# Varying an antibody against an archaeal peroxiredoxin

This antibody Fv covers a mostly helical surface of an archaeal peroxiredoxin, where hydrophobic side chains lie among polar and charged ones.

Target sequence: MGEKGISIVISTGTEEKMVMLGVLSQTAVNLGMPLRVFITGTAIPLFLKDGYTKQPVVPAGFEGFMKELREGLIKVKFQGWHELLQNSVKDGDAKVYACSLMSSALNLQKKDFDPIVEDIVGATNFMIQSAENQIIML

Starting antibody: VH: EVQLVQSGAEVKKPGSSVKVSCKASGGDFRRGAMSWVRQAPGQGLEWMGAIRLKSGRTNYAQKFQGRVTITADESTSTAYMELSSLRSEDTAVYYCARILRYGSRLQYWGQGTLVTVSS VL: NFMLTQPHSVSESPGKTVTISCTRSSGSIGDTEVQWYQQRPGSAPTTVIYENSKRPSGVPDRFSGSIDSSSNSASLTISGLKTEDEADYYCQSSEEFQLYLVFGGGTKLTVL

In silico complex, binder last:
Amino acid sequence: MGEKGISIVISTGTEEKMVMLGVLSQTAVNLGMPLRVFITGTAIPLFLKDGYTKQPVVPAGFEGFMKELREGLIKVKFQGWHELLQNSVKDGDAKVYACSLMSSALNLQKKDFDPIVEDIVGATNFMIQSAENQIIML
Amino acid sequence: EVQLVQSGAEVKKPGSSVKVSCKASGGDFRRGAMSWVRQAPGQGLEWMGAIRLKSGRTNYAQKFQGRVTITADESTSTAYMELSSLRSEDTAVYYCARILRYGSRLQYWGQGTLVTVSS
Amino acid sequence: NFMLTQPHSVSESPGKTVTISCTRSSGSIGDTEVQWYQQRPGSAPTTVIYENSKRPSGVPDRFSGSIDSSSNSASLTISGLKTEDEADYYCQSSEEFQLYLVFGGGTKLTVL
């Protein structure tokens, strides 16, 4: 590993942010960059078991646009954010973590999460892992 | 520095299979991908497929789908390409070539392996 | 699933400049990076340009690469041609995200 890494904090579970998570994750791994993902906020439900099959958050006033975006992504045969992230974890040095605070607040344990989630960690642990990384907030 | 050394030339009969090896030395074998590229006499370079070395996930050019199998063995730092149902048109030099950053160059090339398909 | 089209051959005199084109059939030339390889008879290809315009160590600065979104193409330019530049040249690109490489058909450069 000779590349500086990328850390992504994903806090909002809207579809366009999940798309960018998938795109940036696979791109980082393809470039040989270590990847660390921290899941918090309204993204958490999408990372529970089978959560990726559930509808992402739709911002008020964007219902029409989000429908149009989803239809467009199908038309261009977008692979899907969950598949891209799964592939990232398989293909490179990539780890996905769930936020300890939010998990405690929602009475969630590691077993409640999609297998893609490596562990539940606190922000201190994540920031230590991210010390040499560029940080992206989604 | 990475070096790639391929197995020796082979002569095969139509209908048989060939398995070419590519031993990597230097660096971290699990980094990046190994690609296989062939070149028939007097022809251009033709991408056959590749394997992501950490995961083992493969992708193949449509022309070779169903006939080519690419594998890797981390314990020996060796990648393999097997081409089945050989025809005379498969006579070519077969190269392994290493990608360390996808989207960038094939940075290291093996010396090539001549496979001749004749009766 | 795109193709890269190159002229079959180009020729030019020593000291002159040649440009070899590489046109992408669908999608954008800028979606992924373009590489250029030189291949002399009996040898494995070697990189002369990678990531659109970068030169590996040891490649002279008379080799340059560029892309042009308006024509959806990449170009390899060799100035100050030398007889040693006589070789086959291939462009190469890839699909975004999928491990899938595409080579151009190759261009034979003759230095007369």

All structures and binding effects described here come from computation, and none has been measured at the bench. H: and L: mark the antibody's heavy and light chains, and residues without a prefix belong to the target. Numbering runs sequentially along each chain.

## What does L:Phe97→Leu do in CDR-L3?

It brings a large predicted gain and becomes the running best. Phenylalanine rests against Val23 and Gln26. Leucine keeps both contacts, adds Leu84 and hydrogen-bonds to Asn30 through its backbone. The smaller, branched side chain probably lets the loop settle more snugly against the helices.

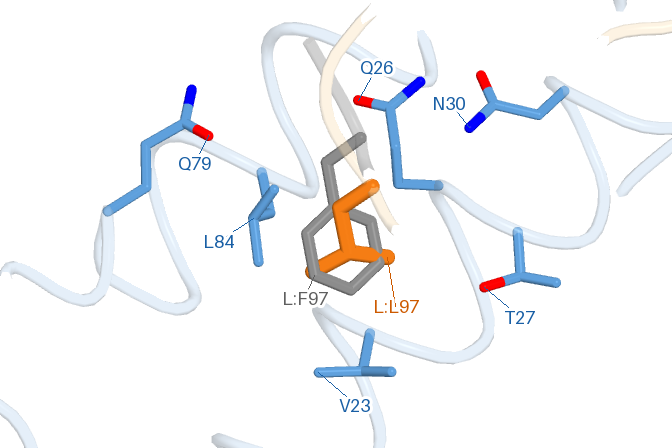
L:Phe97→Leu, with the old side chain gray, the new one orange, and target residues including Val23, Gln26 and Leu84 blue. In every panel, a dashed line is a polar contact in that particular model; the text goes by what most predictions agree on, which may be fewer bonds.

## Does H:Ser104→His matter in CDR-H3?

The prediction is about level, so serine stays. Neither side chain makes a lasting contact with the target.

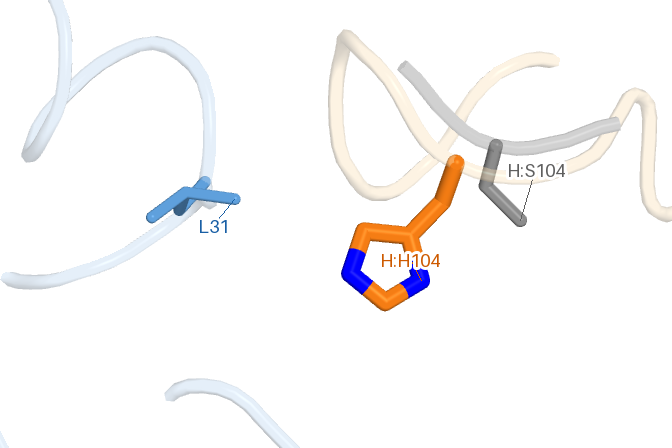
H:Ser104→His near Leu31.

## How does H:Arg57→Lys fare in CDR-H2?

It comes out far behind in the prediction. Arginine lies against Asn87 and forms a salt bridge with Asp91, while the lysine variant cannot be placed reliably. Both are positive, so arginine's reach or its broad guanidinium group may be what counts.

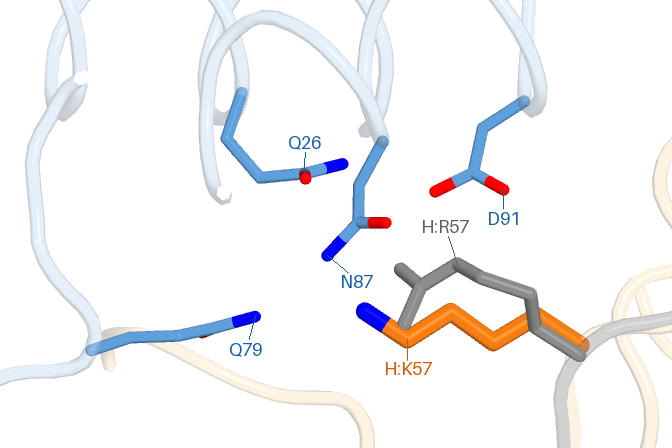
H:Arg57→Lys overlaid on the earlier pose, with Asn87 and Asp91.

## What if H:Arg52→Glu reverses a charge?

The result is a large predicted loss. This CDR-H2 arginine hydrogen-bonds to Asn30 and nestles against Asp91 in a salt bridge. With glutamate, no dependable pose emerges, plausibly because the two acids repel.

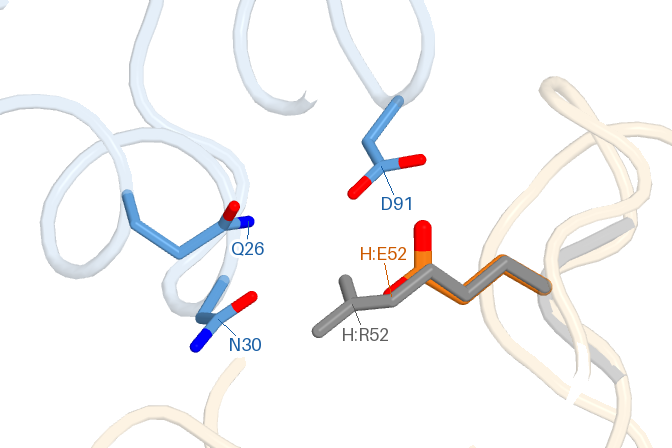
H:Arg52→Glu overlaid on the earlier pose, with Asn30 and Asp91.

## What comes of H:Ser104→Phe?

Phenylalanine is superior by the score and joins the running best. It leans on Asn30, where serine had no steady partner.

Contacts appear elsewhere too: H:Arg31 forms a salt bridge with Glu3, H:Arg57 packs against Asp91, and the backbones of H:Tyr102 and Leu31 share a hydrogen bond. The ring may help seat the wider interface.

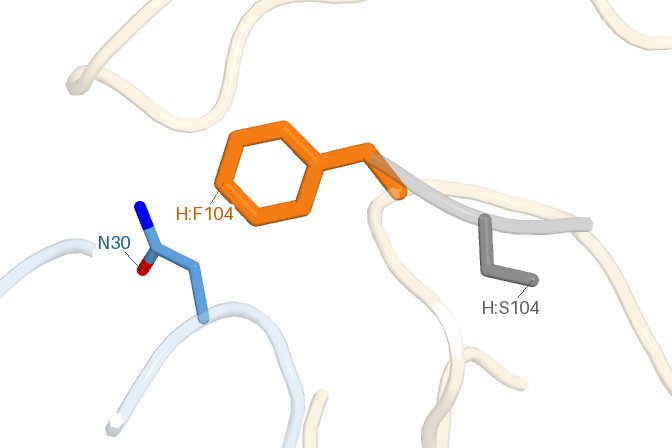
H:Ser104→Phe beside Asn30, with the old binder laid onto the new pose.

## What happens when H:Arg52→Lys keeps the charge?

The variant is far inferior by the score. Lysine preserves the packing and salt bridge with Asp91, but the hydrogen bond to Asn30 goes, and H:Arg57 stops packing against Asp91. Arginine's forked tip seems better able to serve both partners.

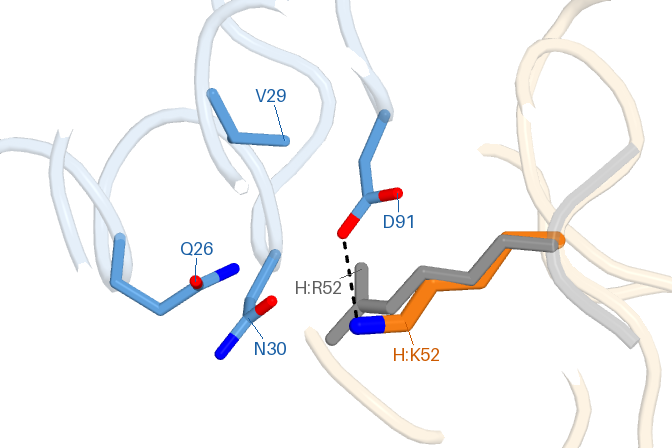
H:Arg52→Lys with Gln26, Val29, Asn30 and Asp91.

## Where does L:Leu97→Ser land?

It lands far behind the running best in the prediction. Leucine touches Val23, Gln26 and Leu84, whereas the serine variant's placement is uncertain. A small polar side chain probably cannot cover this largely hydrophobic patch.

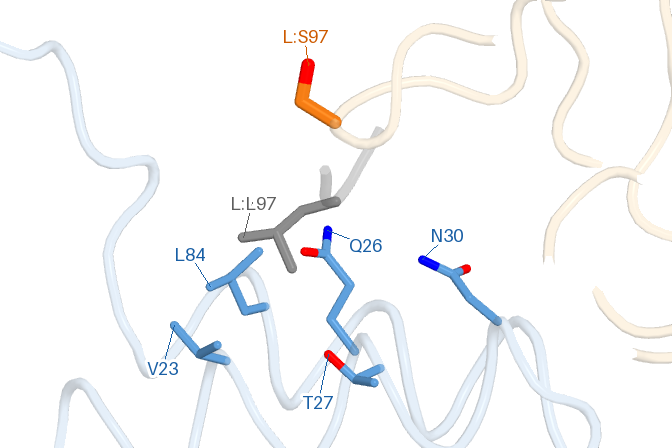
L:Leu97→Ser with Val23, Gln26 and Leu84.

## What is the effect of H:Lys54→Ser in CDR-H2?

A large predicted loss follows. Lysine lies along Asp91 and Gly92 and hydrogen-bonds to the backbones of Val89 and Gly92. The variant has no trustworthy pose, perhaps because serine is too short to reach those carbonyls at the helix's end.

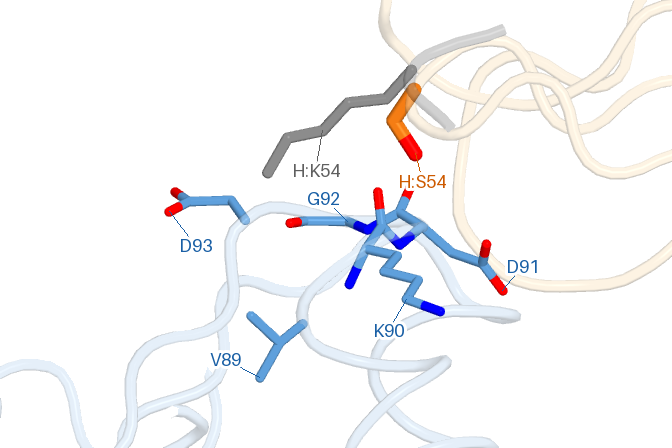
H:Lys54→Ser overlaid on the earlier pose, with Val89, Asp91 and Gly92.

## How does H:Phe104→Leu compare?

By the score, it is far inferior. Leucine still rests on Asn30, but L:Leu97 loses its contact with Gln26. Hydrophobicity alone appears insufficient, and the ring's shape may help position the neighbouring light-chain loop.

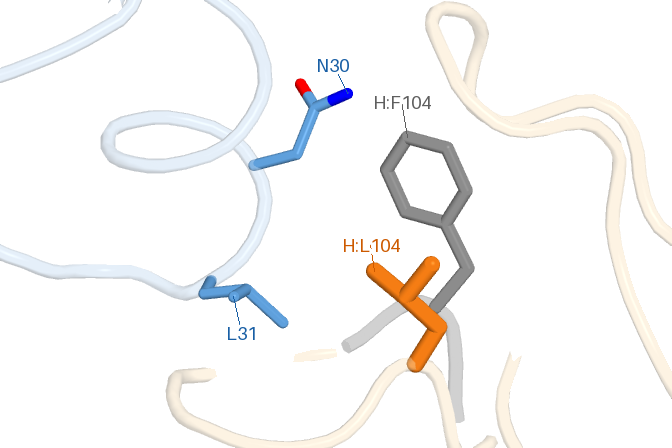
H:Phe104→Leu beside Asn30 and Leu31.

## What follows from H:Gly103→Asp in CDR-H3?

The design falls far behind in the prediction. Glycine only grazes Asn30 and Leu31, and aspartate leaves the pose unresolved. A charged side chain may crowd this spot, or the loop may need glycine's flexibility.

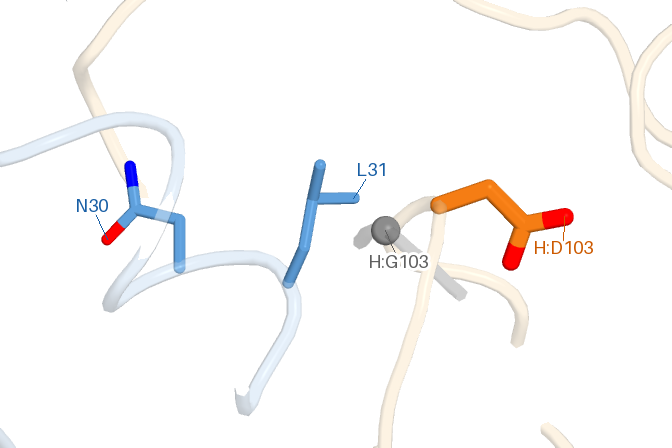
H:Gly103→Asp beside Asn30 and Leu31.

## What does a ring do in H:Arg57→His?

It produces a large predicted loss. Arginine now packs against Asn87 and Asp91 as well as making its salt bridge, while the histidine variant finds no convincing placement. Shorter and mostly neutral, histidine is probably a poor partner for Asp91.

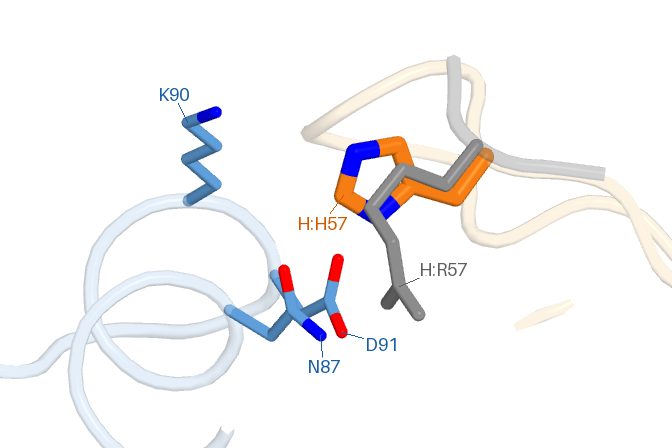
H:Arg57→His with Asn87, Lys90 and Asp91.

## Does H:Leu100→Phe make a difference?

The score hardly moves, and leucine stays. This CDR-H3 leucine just brushes Gly32, and the larger phenylalanine finds no consistent contact.

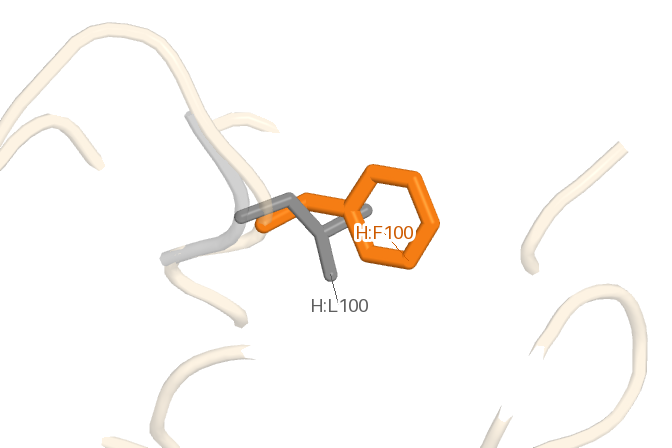
H:Leu100→Phe, with no target residue close enough to draw.

## How about H:Arg101→Leu next door?

It roughly ties with the running best in the prediction and is not kept. Arginine skims Leu31, and leucine skims Leu31 and Gly32, suggesting that neither contributes much.

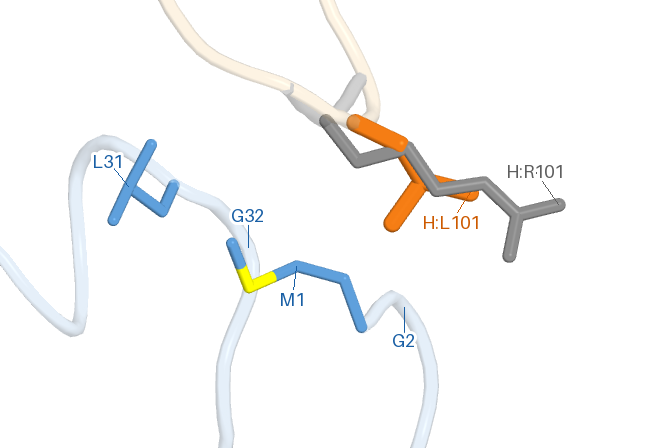
H:Arg101→Leu with Met1, Gly2, Leu31 and Gly32.

## What does H:Arg31→Lys do in CDR-H1?

There is no clear predicted gain or loss, so arginine remains. Its salt bridge with Glu3 and hydrogen bond to Gly32's backbone both vanish with lysine, which makes no steady contact. These links to the target's loops apparently add little.

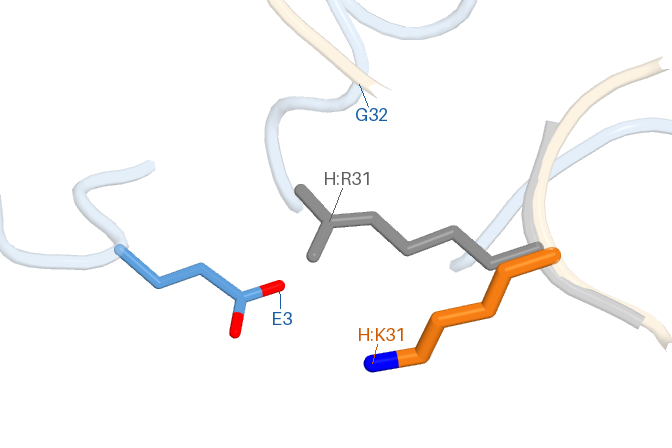
H:Arg31→Lys with Glu3 and Gly32.

## How does H:Tyr102→Arg play out in CDR-H3?

Arginine comes out ahead in the prediction and is carried forward. Both residues make the same backbone-to-backbone hydrogen bond with Leu31, so the contacts do not explain the gain.

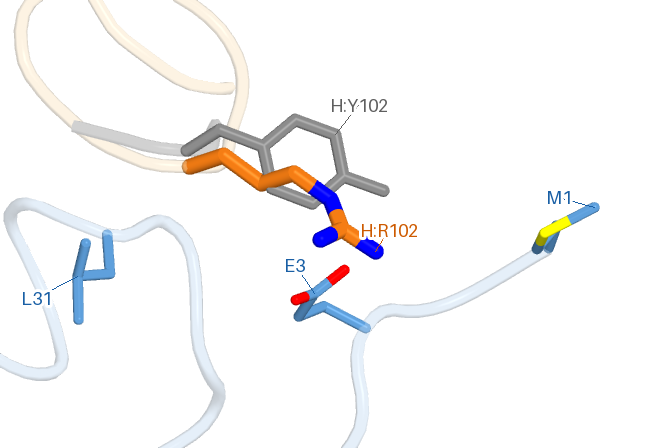
H:Tyr102→Arg with Met1, Glu3 and Leu31.

## What if H:Phe104→Asn makes that position polar?

The predicted loss is large. Asparagine only brushes Asn30, where phenylalanine packs against it, and L:Leu97 again loses contact with Gln26. This echo of the leucine variant supports a role for the large ring.

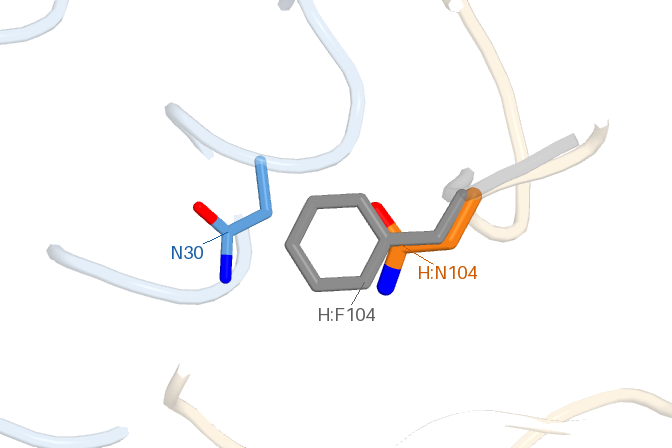
H:Phe104→Asn beside Asn30.

## What happens when H:Arg102→Gly removes the side chain?

This round is about even by the score, and arginine stays. Glycine retains the backbone hydrogen bond with Leu31. The earlier gain may therefore owe more to removing tyrosine than to adding a positive charge.

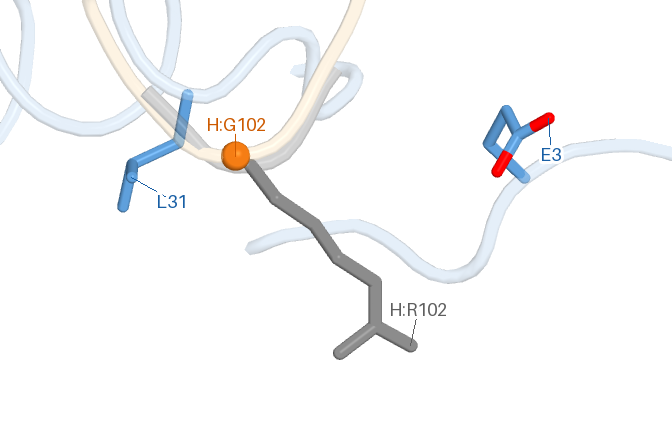
H:Arg102→Gly with Glu3 and Leu31.

## L:Phe97→Leu, H:Ser104→Phe and H:Tyr102→Arg together

The best design overall carries these three changes. It is far superior to the start by the score, and its interface is predicted with confidence.

Final antibody: VH: EVQLVQSGAEVKKPGSSVKVSCKASGGDFRRGAMSWVRQAPGQGLEWMGAIRLKSGRTNYAQKFQGRVTITADESTSTAYMELSSLRSEDTAVYYCARILRRGFRLQYWGQGTLVTVSS VL: NFMLTQPHSVSESPGKTVTISCTRSSGSIGDTEVQWYQQRPGSAPTTVIYENSKRPSGVPDRFSGSIDSSSNSASLTISGLKTEDEADYYCQSSEELQLYLVFGGGTKLTVL

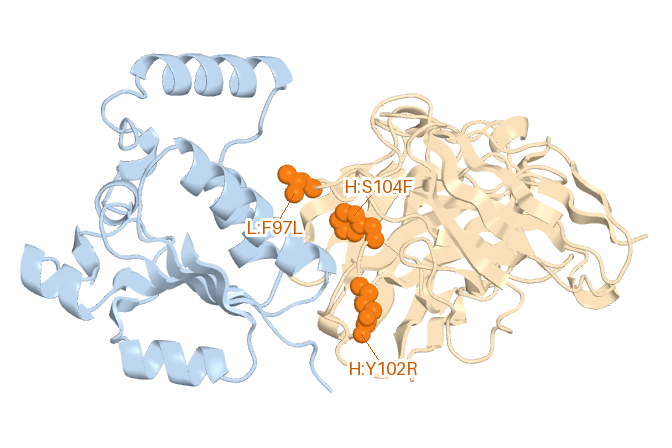
The whole final complex, with the target pale blue, the antibody pale orange and the changed side chains as orange spheres.

## What this target wants

Around Asp91, the predictions favor long, positive side chains from CDR-H2. H:Arg52 links Asp91 to Asn30, H:Arg57 spans Asn87 and Asp91, and H:Lys54 reaches the backbone of Gly92. H:Ser55 also hydrogen-bonds to Asp91, though no round tests it.

On the stretch from Val23 to Leu31, they favor particular hydrophobic shapes: leucine at L:97 against Val23, Gln26 and nearby Leu84, and phenylalanine at H:104 against Asn30. H:102 makes its contact through the backbone, with arginine or glycine preferred to tyrosine. H:31, H:100 and H:101 tolerate the replacements tried.

For predicted binding, the changes to avoid are replacing either CDR-H2 arginine, even with lysine, shortening H:Lys54 or L:Leu97 to serine, putting aspartate in place of H:Gly103, and trading the ring of H:Phe104 for leucine or asparagine.